Antibody mutations against thioredoxin

The binder, an antibody Fv, covers thioredoxin's active-site loop with its exposed tryptophan, the start of the following helix, and a neighboring, largely hydrophobic stretch of loops and strand. All structures and binding outcomes here are computational estimates, and none has been measured.

Target sequence: MVKKITEQEFENERIGTILVDFYADWCGPCKMVSPIVDELSEDNNDIAFRKVNVDEEANLAIRYNVRSIPTLILFKEGKEVDRVVGFAPKQKLQSWLDSHK

Starting antibody: VH: QVQLVQSGAEVKETGESLNISCKVSGNISDDLIISWVRQMPGNGLEWMGRIDVDNSAKNYRPSFQGHVTISADKSTSTAYLQWRSLKASDTAMYYCAREGPYDEEKDVYIDAFDIWGQGTMVTVSS VL: EIVMTQSPLTLPVTPGAPASISCRSSQSLLLFGGDSYLDWYLQKPGQSPQLLIYLASKRDSGVPDRFSGSGSGTDFTLKISRVEAEDVGVYYCMQNQLYADFGQGTRLEIK

Computed backbone of the complex, before any changes:
């Protein structure tokens, strides 16, 4: 289960590995990636999974230069290490996560 | 087949309100996302904003935020573009377009404007 | 927000000759997995725009194979291998992610 967070909650979570799903409620590809990210969150207990609605948290999206959705950004110890832009199936996302372990 | 049918041409004066519509008919998929596109006389295409007809979530190009209102009625599968107070510079052709769905046969998200309405000409005189 | 720049803006073409239209985006349109979110549309005189190409290179259903798209990232090309009279109109590239942004249009003319 992926928790929706605010900019303030994001600023308070700076330790460990965090994946953030940037989305909007009008975004068709985001709706397809959401259940995949839910499954990944259950399969990867070493990663904290969060989601950010870009319409509600515009400043956070701007800060990380999110210009396309969905965008999945992987953070380690508060720093962005990589991102996935656009829809991707579970196998490709899992391989991507594994490449950063 | 899905079709987008827009309301008829409008001739208005500066300061009047206006509501134009885009009705979706045919075999409608789960996601119905409608965009509005402006084409001023002699000019190119300019995206204004979009709405998810099912949940009413919307986003605007920032330059149109506050100048128009996009809304939808899920029960009639209709999107609307509304002005509270028209300006002469609102004279234009207005198109609605569907953002393309997931293509099950090709297993790909198209996410393009695959179906367009016929356009609504709005003329605003000062 | 993403500036889409087309060239040329007017393209006179002899019937049967090839045509090529360039589109450049101010930011990369590259997706994970290598596709780019770039569309091409044609607006024939007096008509609504119609989709030709999506994902930079994929033809929409019913689009003749003389139309082809190529490119990746920021630089894209639409080619017409043999221009026909019904190809006259204005061609637009477009990206559609957070916002949708059209190019200025390229008016194709038969000379």
């Amino acid at each position: 289960m992926v928790k929706k967070i605010t900019e303030q909650e994001f600023e308070n979570e700076r330790i460990g590995t965090i994946l953030v799903d940037f989305y909007a409620d009008w975004c068709g590809p985001c709706k397809m990636v959401s259940p995949i990210v839910d499954e990944l969150s259950e399969d990867n207990n070493d990663i904290a999974f969060r989601k950010v609605n870009v319409d509600e948290e515009a400043n956070l999206a701007i800060r990380y230069n999110v210009r396309s959705i969905p965008t999945l950004i992987l953070f380690k110890e508060g720093k962005e290490v990589d991102r996935v832009v656009g829809f991707a199936p579970k196998q490709k996302l899992q391989s991507w996560l594994d490449s950063h372990k | 087949q899905v079709q987008l049918v827009q309301s008829g041409a409008e001739v208005k004066e500066t300061g009047e309100s206006l509501n134009i519509s885009c009705k979706v008919s045919g075999n409608i998929s789960d996601d119905l996302i409608i965009s509005w596109v402006r084409q001023m006389p002699g000019n190119g295409l300019e995206w204004m904003g979009r709405i998810d007809v099912d949940n009413s979530a919307k986003n605007y190009r920032p330059s149109f935020q506050g100048h128009v209102t996009i809304s939808a009625d899920k029960s009639t599968s209709t999107a609307y573009l509304q002005w509270r107070s028209l300006k002469a510079s609102d004279t234009a052709m207005y198109y609605c377009a569907r953002e393309g769905p997931y293509d099950e046969e090709k297993d790909v998200y198209i996410d393009a404007f695959d179906i367009w309405g016929q356009g609504t000409m709005v003329t605003v005189s000062s | 927000e993403i500036v889409m720049t087309q060239s040329p803006l007017t393209l006179p073409v002899t019937p049967g000759a090839p045509a090529s239209i360039s589109c450049r985006s101010s930011q990369s349109l590259l997706l994970f997995g290598g596709d780019s979110y770039l569309d091409w549309y044609l607006q024939k005189p007096g008509q609504s725009p119609q989709l030709l190409i999506y994902l930079a290179s994929k033809r929409d259903s019913g689009v003749p194979d003389r139309f082809s798209g190529s490119g990746s990232g920021t630089d894209f090309t639409l080619k017409i291998s043999r221009v026909e009279a019904e190809d006259v109109g204005v061609y637009y590239c477009m990206q559609n992610q957070l916002y949708a942004d059209f190019g200025q249009g390229t008016r194709l003319e038969i000379k």

Residues are numbered sequentially along each chain. Antibody residues are marked heavy or light, and each mutant is made from and compared with the incumbent, the best design so far.

What does heavy A57->M do in CDR-H2? Predicted binding is weaker. Alanine rests against target D25 and W26, while methionine keeps only D25, suggesting that a long side chain fits poorly beside the tryptophan.

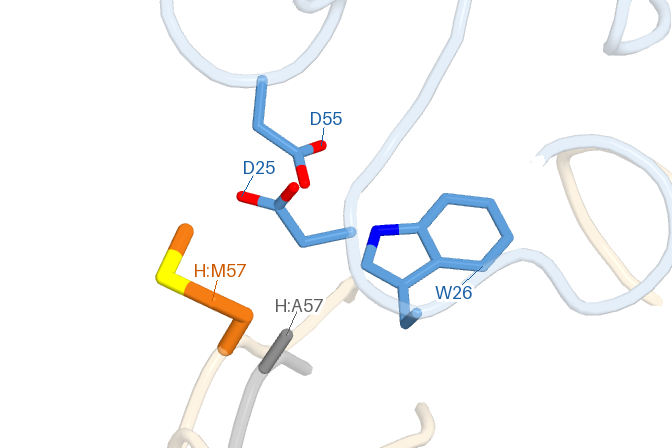
Heavy A57->M near target D25, W26 and D55, with the old side chain gray, the new one orange and target residues blue. Dashes in these pictures mark polar contacts in a single prediction; some don't hold up in repeat predictions, and the text doesn't count them.

How does light L98->M fare in CDR-L3? It is predicted to improve binding, and this mutant becomes the incumbent. Both side chains touch target W26, R67 and I69, so the contacts leave the gain unexplained, though flexible methionine may fit more comfortably.

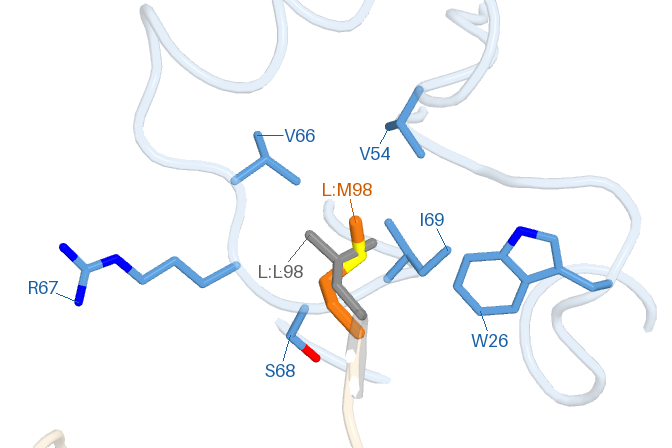
Light L98->M among target residues including W26, R67 and I69.

What about heavy I110->Y in CDR-H3? It scores about level with the incumbent, which stays. Neither residue holds a steady target contact. Nearby shifts may cancel out: target F87, for example, trades heavy Y102 and Y109 for heavy V108.

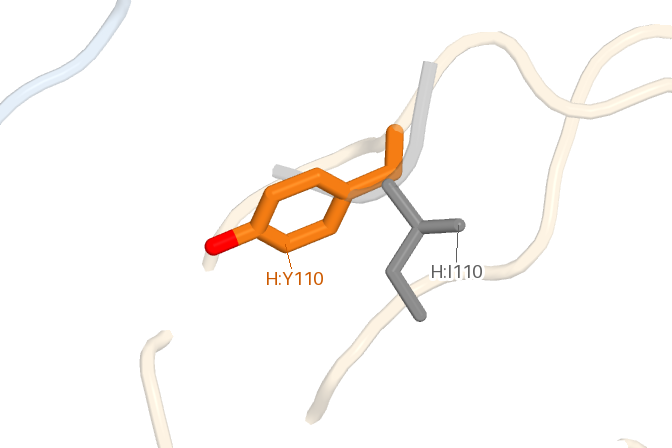
Heavy I110->Y, with no target residue close enough to draw.

What happens with heavy P101->Y in CDR-H3 and light Q27->D in CDR-L1? Predicted binding is stronger, and both are carried forward. Light D27 replaces glutamine's hydrogen bond to target R67 with a salt bridge, while heavy 101 has no steady contact before or after. The charge pairing is a plausible cause, but neither mutation is tested alone.

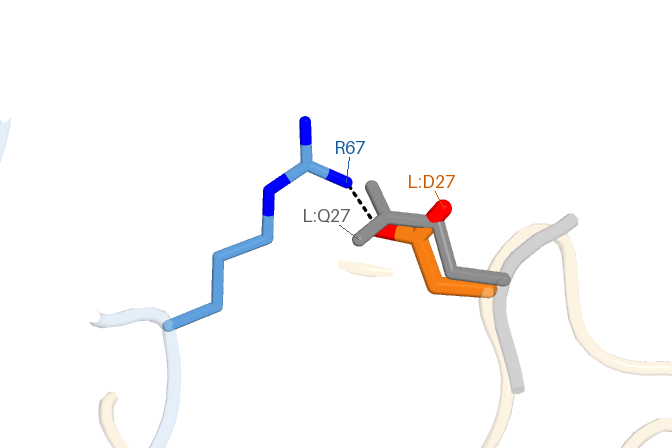
Light Q27->D beside target R67.

How do heavy N59->R in CDR-H2 and heavy Y109->H in CDR-H3 fare together? The mutant scores below the incumbent. Arginine keeps target W26 and adds a salt bridge to target D55. Histidine retains target P29 and F87 but loses G28 and M32. That loss may outweigh the new bridge, though either mutation could be responsible.

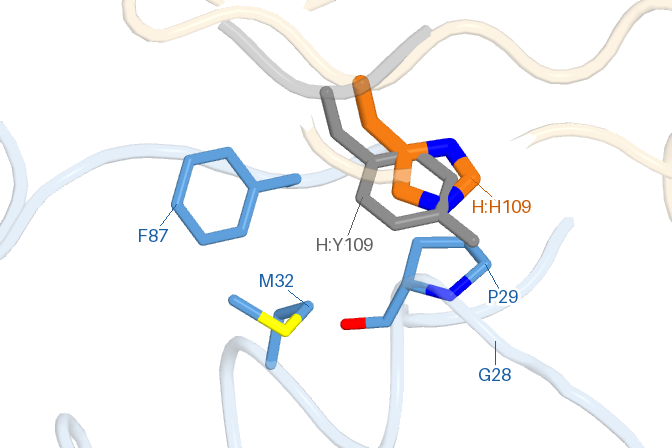
Heavy Y109->H with target G28, P29, M32 and F87.

What if heavy Y109->R comes with light L31->W in CDR-L1? Predicted binding is about unchanged, and neither is kept. Arginine holds target M32 but gives up G28, P29 and F87. Where leucine only grazed target V85 and G86, tryptophan lies against P29, G86 and F87, perhaps compensating.

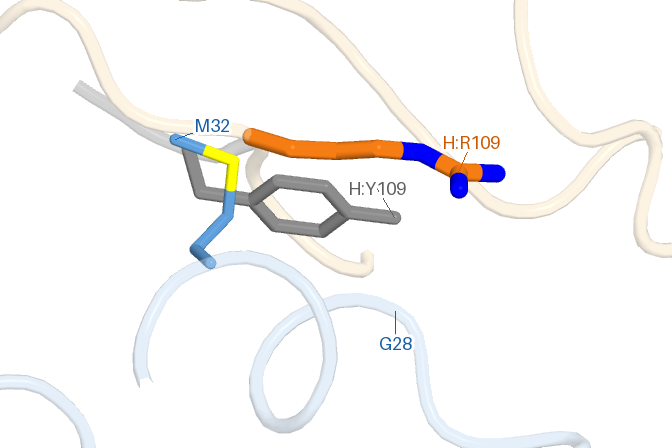
Heavy Y109->R near target G28 and M32, with the old binder laid onto the new pose.

What comes of pairing heavy A57->V with heavy Y109->L? Together they are predicted to impair binding. Valine still meets target D25 and W26, and leucine keeps target P29, M32 and F87 while losing G28. Crowding at heavy 57 would agree with the earlier methionine result, but the two effects cannot be separated.

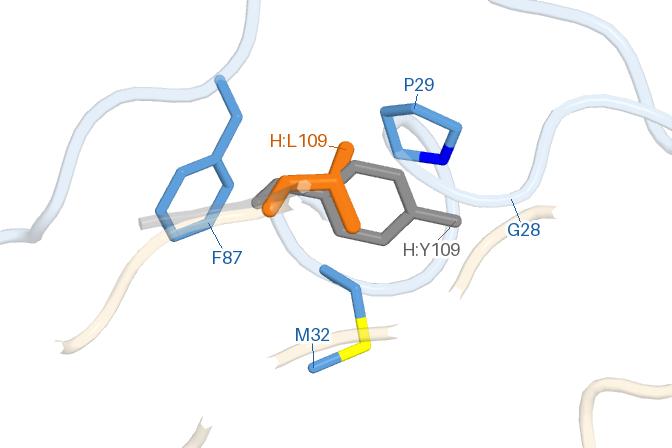
Heavy Y109->L with target G28, P29, M32 and F87.

Does heavy N59->L make a difference? Predicted binding stays about the same, so asparagine remains. Both residues lean on target W26, which suggests that this contact does not require a polar amide.

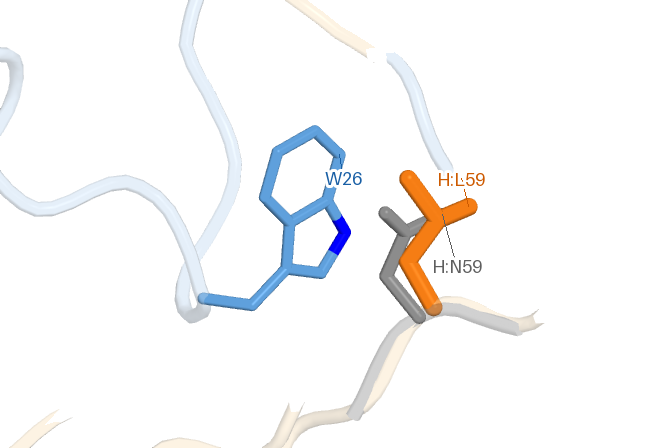
Heavy N59->L beside target W26.

What follows from heavy I33->A in CDR-H1? The mutant scores roughly even and is set aside. Isoleucine only brushes target W26, G28 and K31, and alanine makes no lasting contact. Heavy D31 also stops packing against target K31, apparently at little cost.

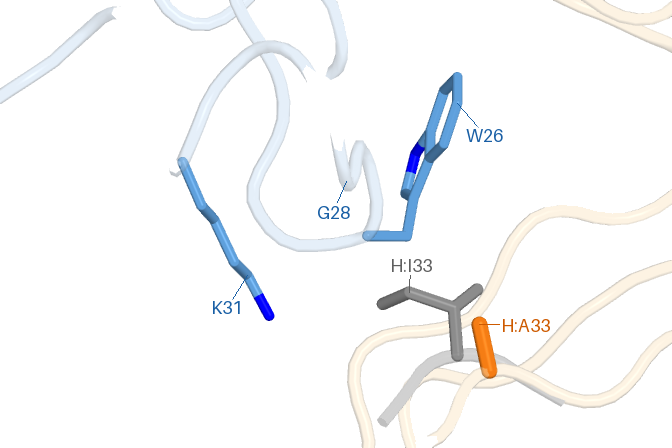
Heavy I33->A near target W26, G28 and K31.

How does heavy Y109->V compare? It is predicted to boost binding and joins the incumbent. Valine keeps target P29, M32 and F87 and releases G28, while heavy Y101 now settles against target G28, P29 and M32. The compact side chain probably makes room for that tyrosine, which gained no such contacts with histidine, arginine or leucine at heavy 109.

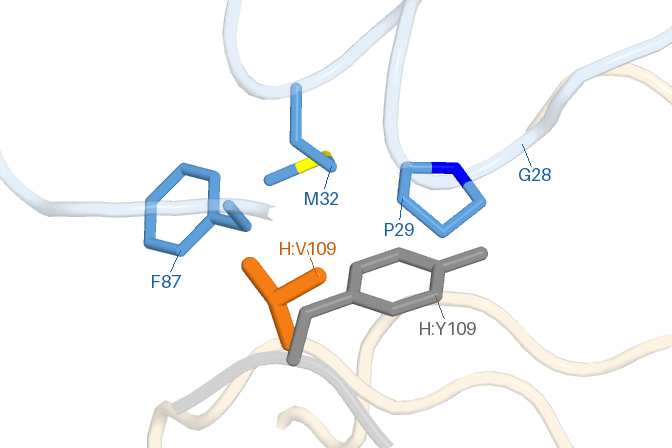
Heavy Y109->V with target G28, P29, M32 and F87.

What do heavy K106->E in CDR-H3 and light Q97->L in CDR-L3 do? They leave predicted binding much as it was, and neither is adopted. Heavy 106 has no steady target contact with either charge, and light 97 touches target S68 as either residue.

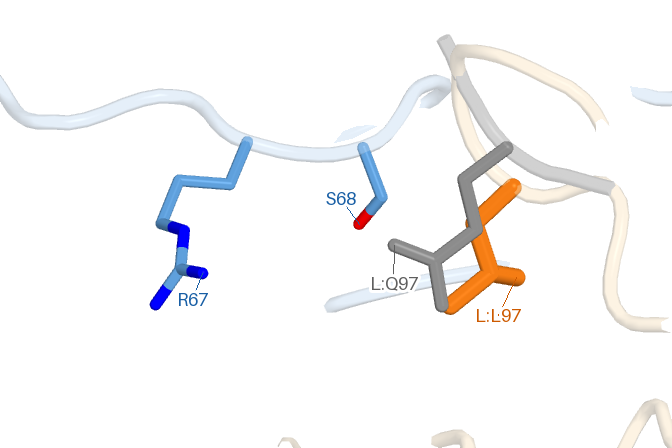
Light Q97->L near target R67 and S68.

And heavy D31->R in CDR-H1 with light F32->Y in CDR-L1? This mutant is less likely to bind, by the model. Arginine reaches target G28, K31 and M32 but forfeits aspartate's salt bridge to K31, and heavy Y101 loses target G28 and P29. Light Y32 preserves the packing against target V84 and W96 and the backbone hydrogen bond with V85. Placing a positive charge beside lysine is the likelier cause, although it is not isolated.

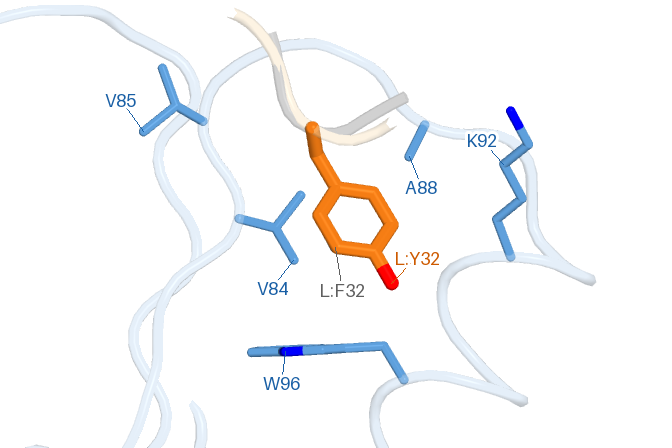
Light F32->Y among target V84, V85, A88, K92 and W96.

What is the effect of heavy R50->Y in CDR-H2? Predicted binding is far weaker. Both residues contact target W26, and heavy Y101 slips off target P29, as it also did in a neutral mutant. The contacts do not explain so large a drop; arginine's shape or charge may matter.

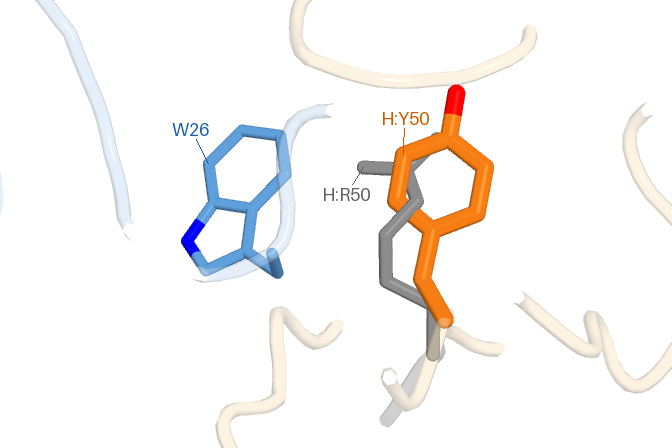
Heavy R50->Y beside target W26.

Where does heavy G100->S in CDR-H3 land? It scores alongside the incumbent, and glycine stays. Neither residue steadily touches the target, and the loop seems to tolerate a small side chain here.

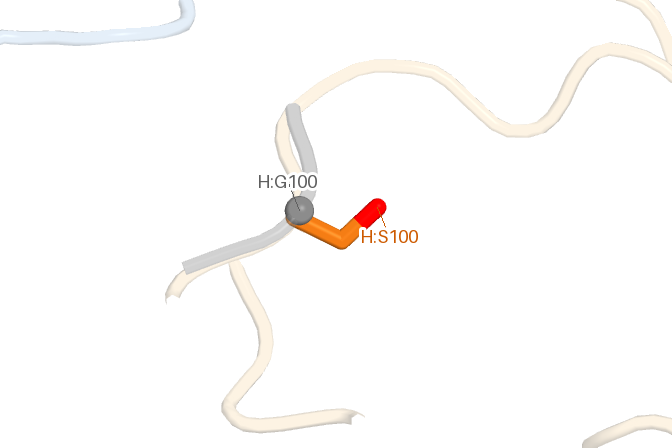
Heavy G100->S, with no target residue near enough to show.

What does light Q97->L do alone? Predicted binding hardly moves, so glutamine is retained. Leucine meets target S68 just as glutamine does, and extra hydrophobicity appears to offer nothing beside this polar residue.

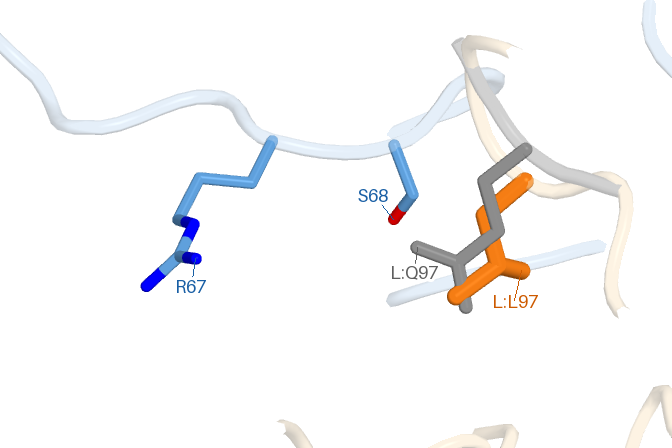
Light Q97->L beside target R67 and S68.

How about light L30->D in CDR-L1? The mutant is about as likely to bind, by the model, and is not taken up. Either residue only skims target V85, probably too lightly for the new charge to matter.

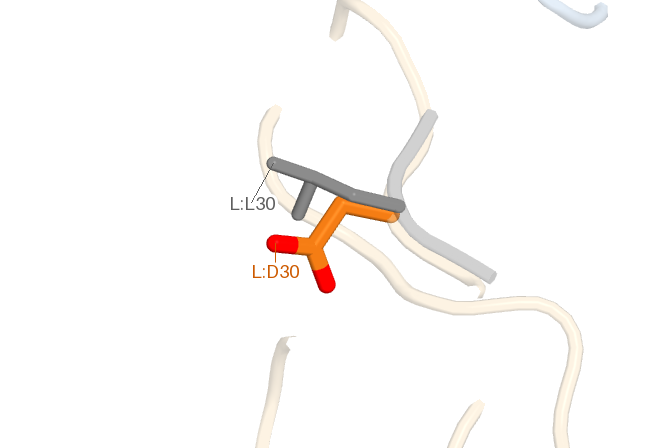
Light L30->D, with no target residue within drawing range.

What happens when light Q97->D accompanies light M98->E? The pair is predicted to diminish binding greatly. The pose shifts, aspartate exchanges target S68 for a hydrogen bond to target N65, and glutamate loses methionine's hold on target R67 and I69. A carboxylate is probably a poor partner for the nonpolar isoleucine, though both mutations may contribute.

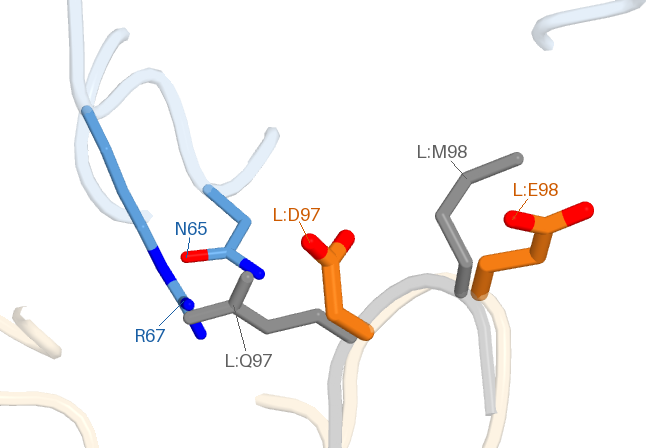
Light Q97->D and M98->E near target N65 and R67, with the old binder laid onto the new pose.

The best design carries heavy P101->Y and Y109->V with light Q27->D and L98->M. It scores far above the start, and its interface is predicted with confidence.

Final antibody: VH: QVQLVQSGAEVKETGESLNISCKVSGNISDDLIISWVRQMPGNGLEWMGRIDVDNSAKNYRPSFQGHVTISADKSTSTAYLQWRSLKASDTAMYYCAREGYYDEEKDVVIDAFDIWGQGTMVTVSS VL: EIVMTQSPLTLPVTPGAPASISCRSSDSLLLFGGDSYLDWYLQKPGQSPQLLIYLASKRDSGVPDRFSGSGSGTDFTLKISRVEAEDVGVYYCMQNQMYADFGQGTRLEIK

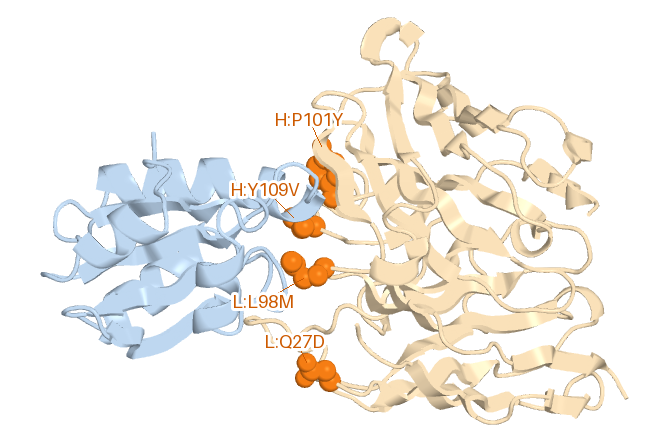
The whole final complex, with the target pale blue, the binder pale orange and side chains that differ from the start as orange spheres.

What does this target want from a binder? Over target G28, P29, M32 and F87, the predictions favor an aromatic residue at heavy 101 with a compact hydrophobic one at heavy 109. Against target R67 and I69 they favor a flexible, nonpolar methionine at light 98. Aspartate at light 27 may help, but it arrived in a pair, and its salt bridge is not among the final contacts.

The favored design also keeps acidic heavy D31 and D52 at target K31, heavy R50 and a small heavy A57 at target W26, and aromatic light F32 against target V84 and W96. The predictions argue against tyrosine at heavy 50, bulk at heavy 57 and, on the evidence of paired mutations, a positive charge at heavy 31 or acids at light 97 and 98.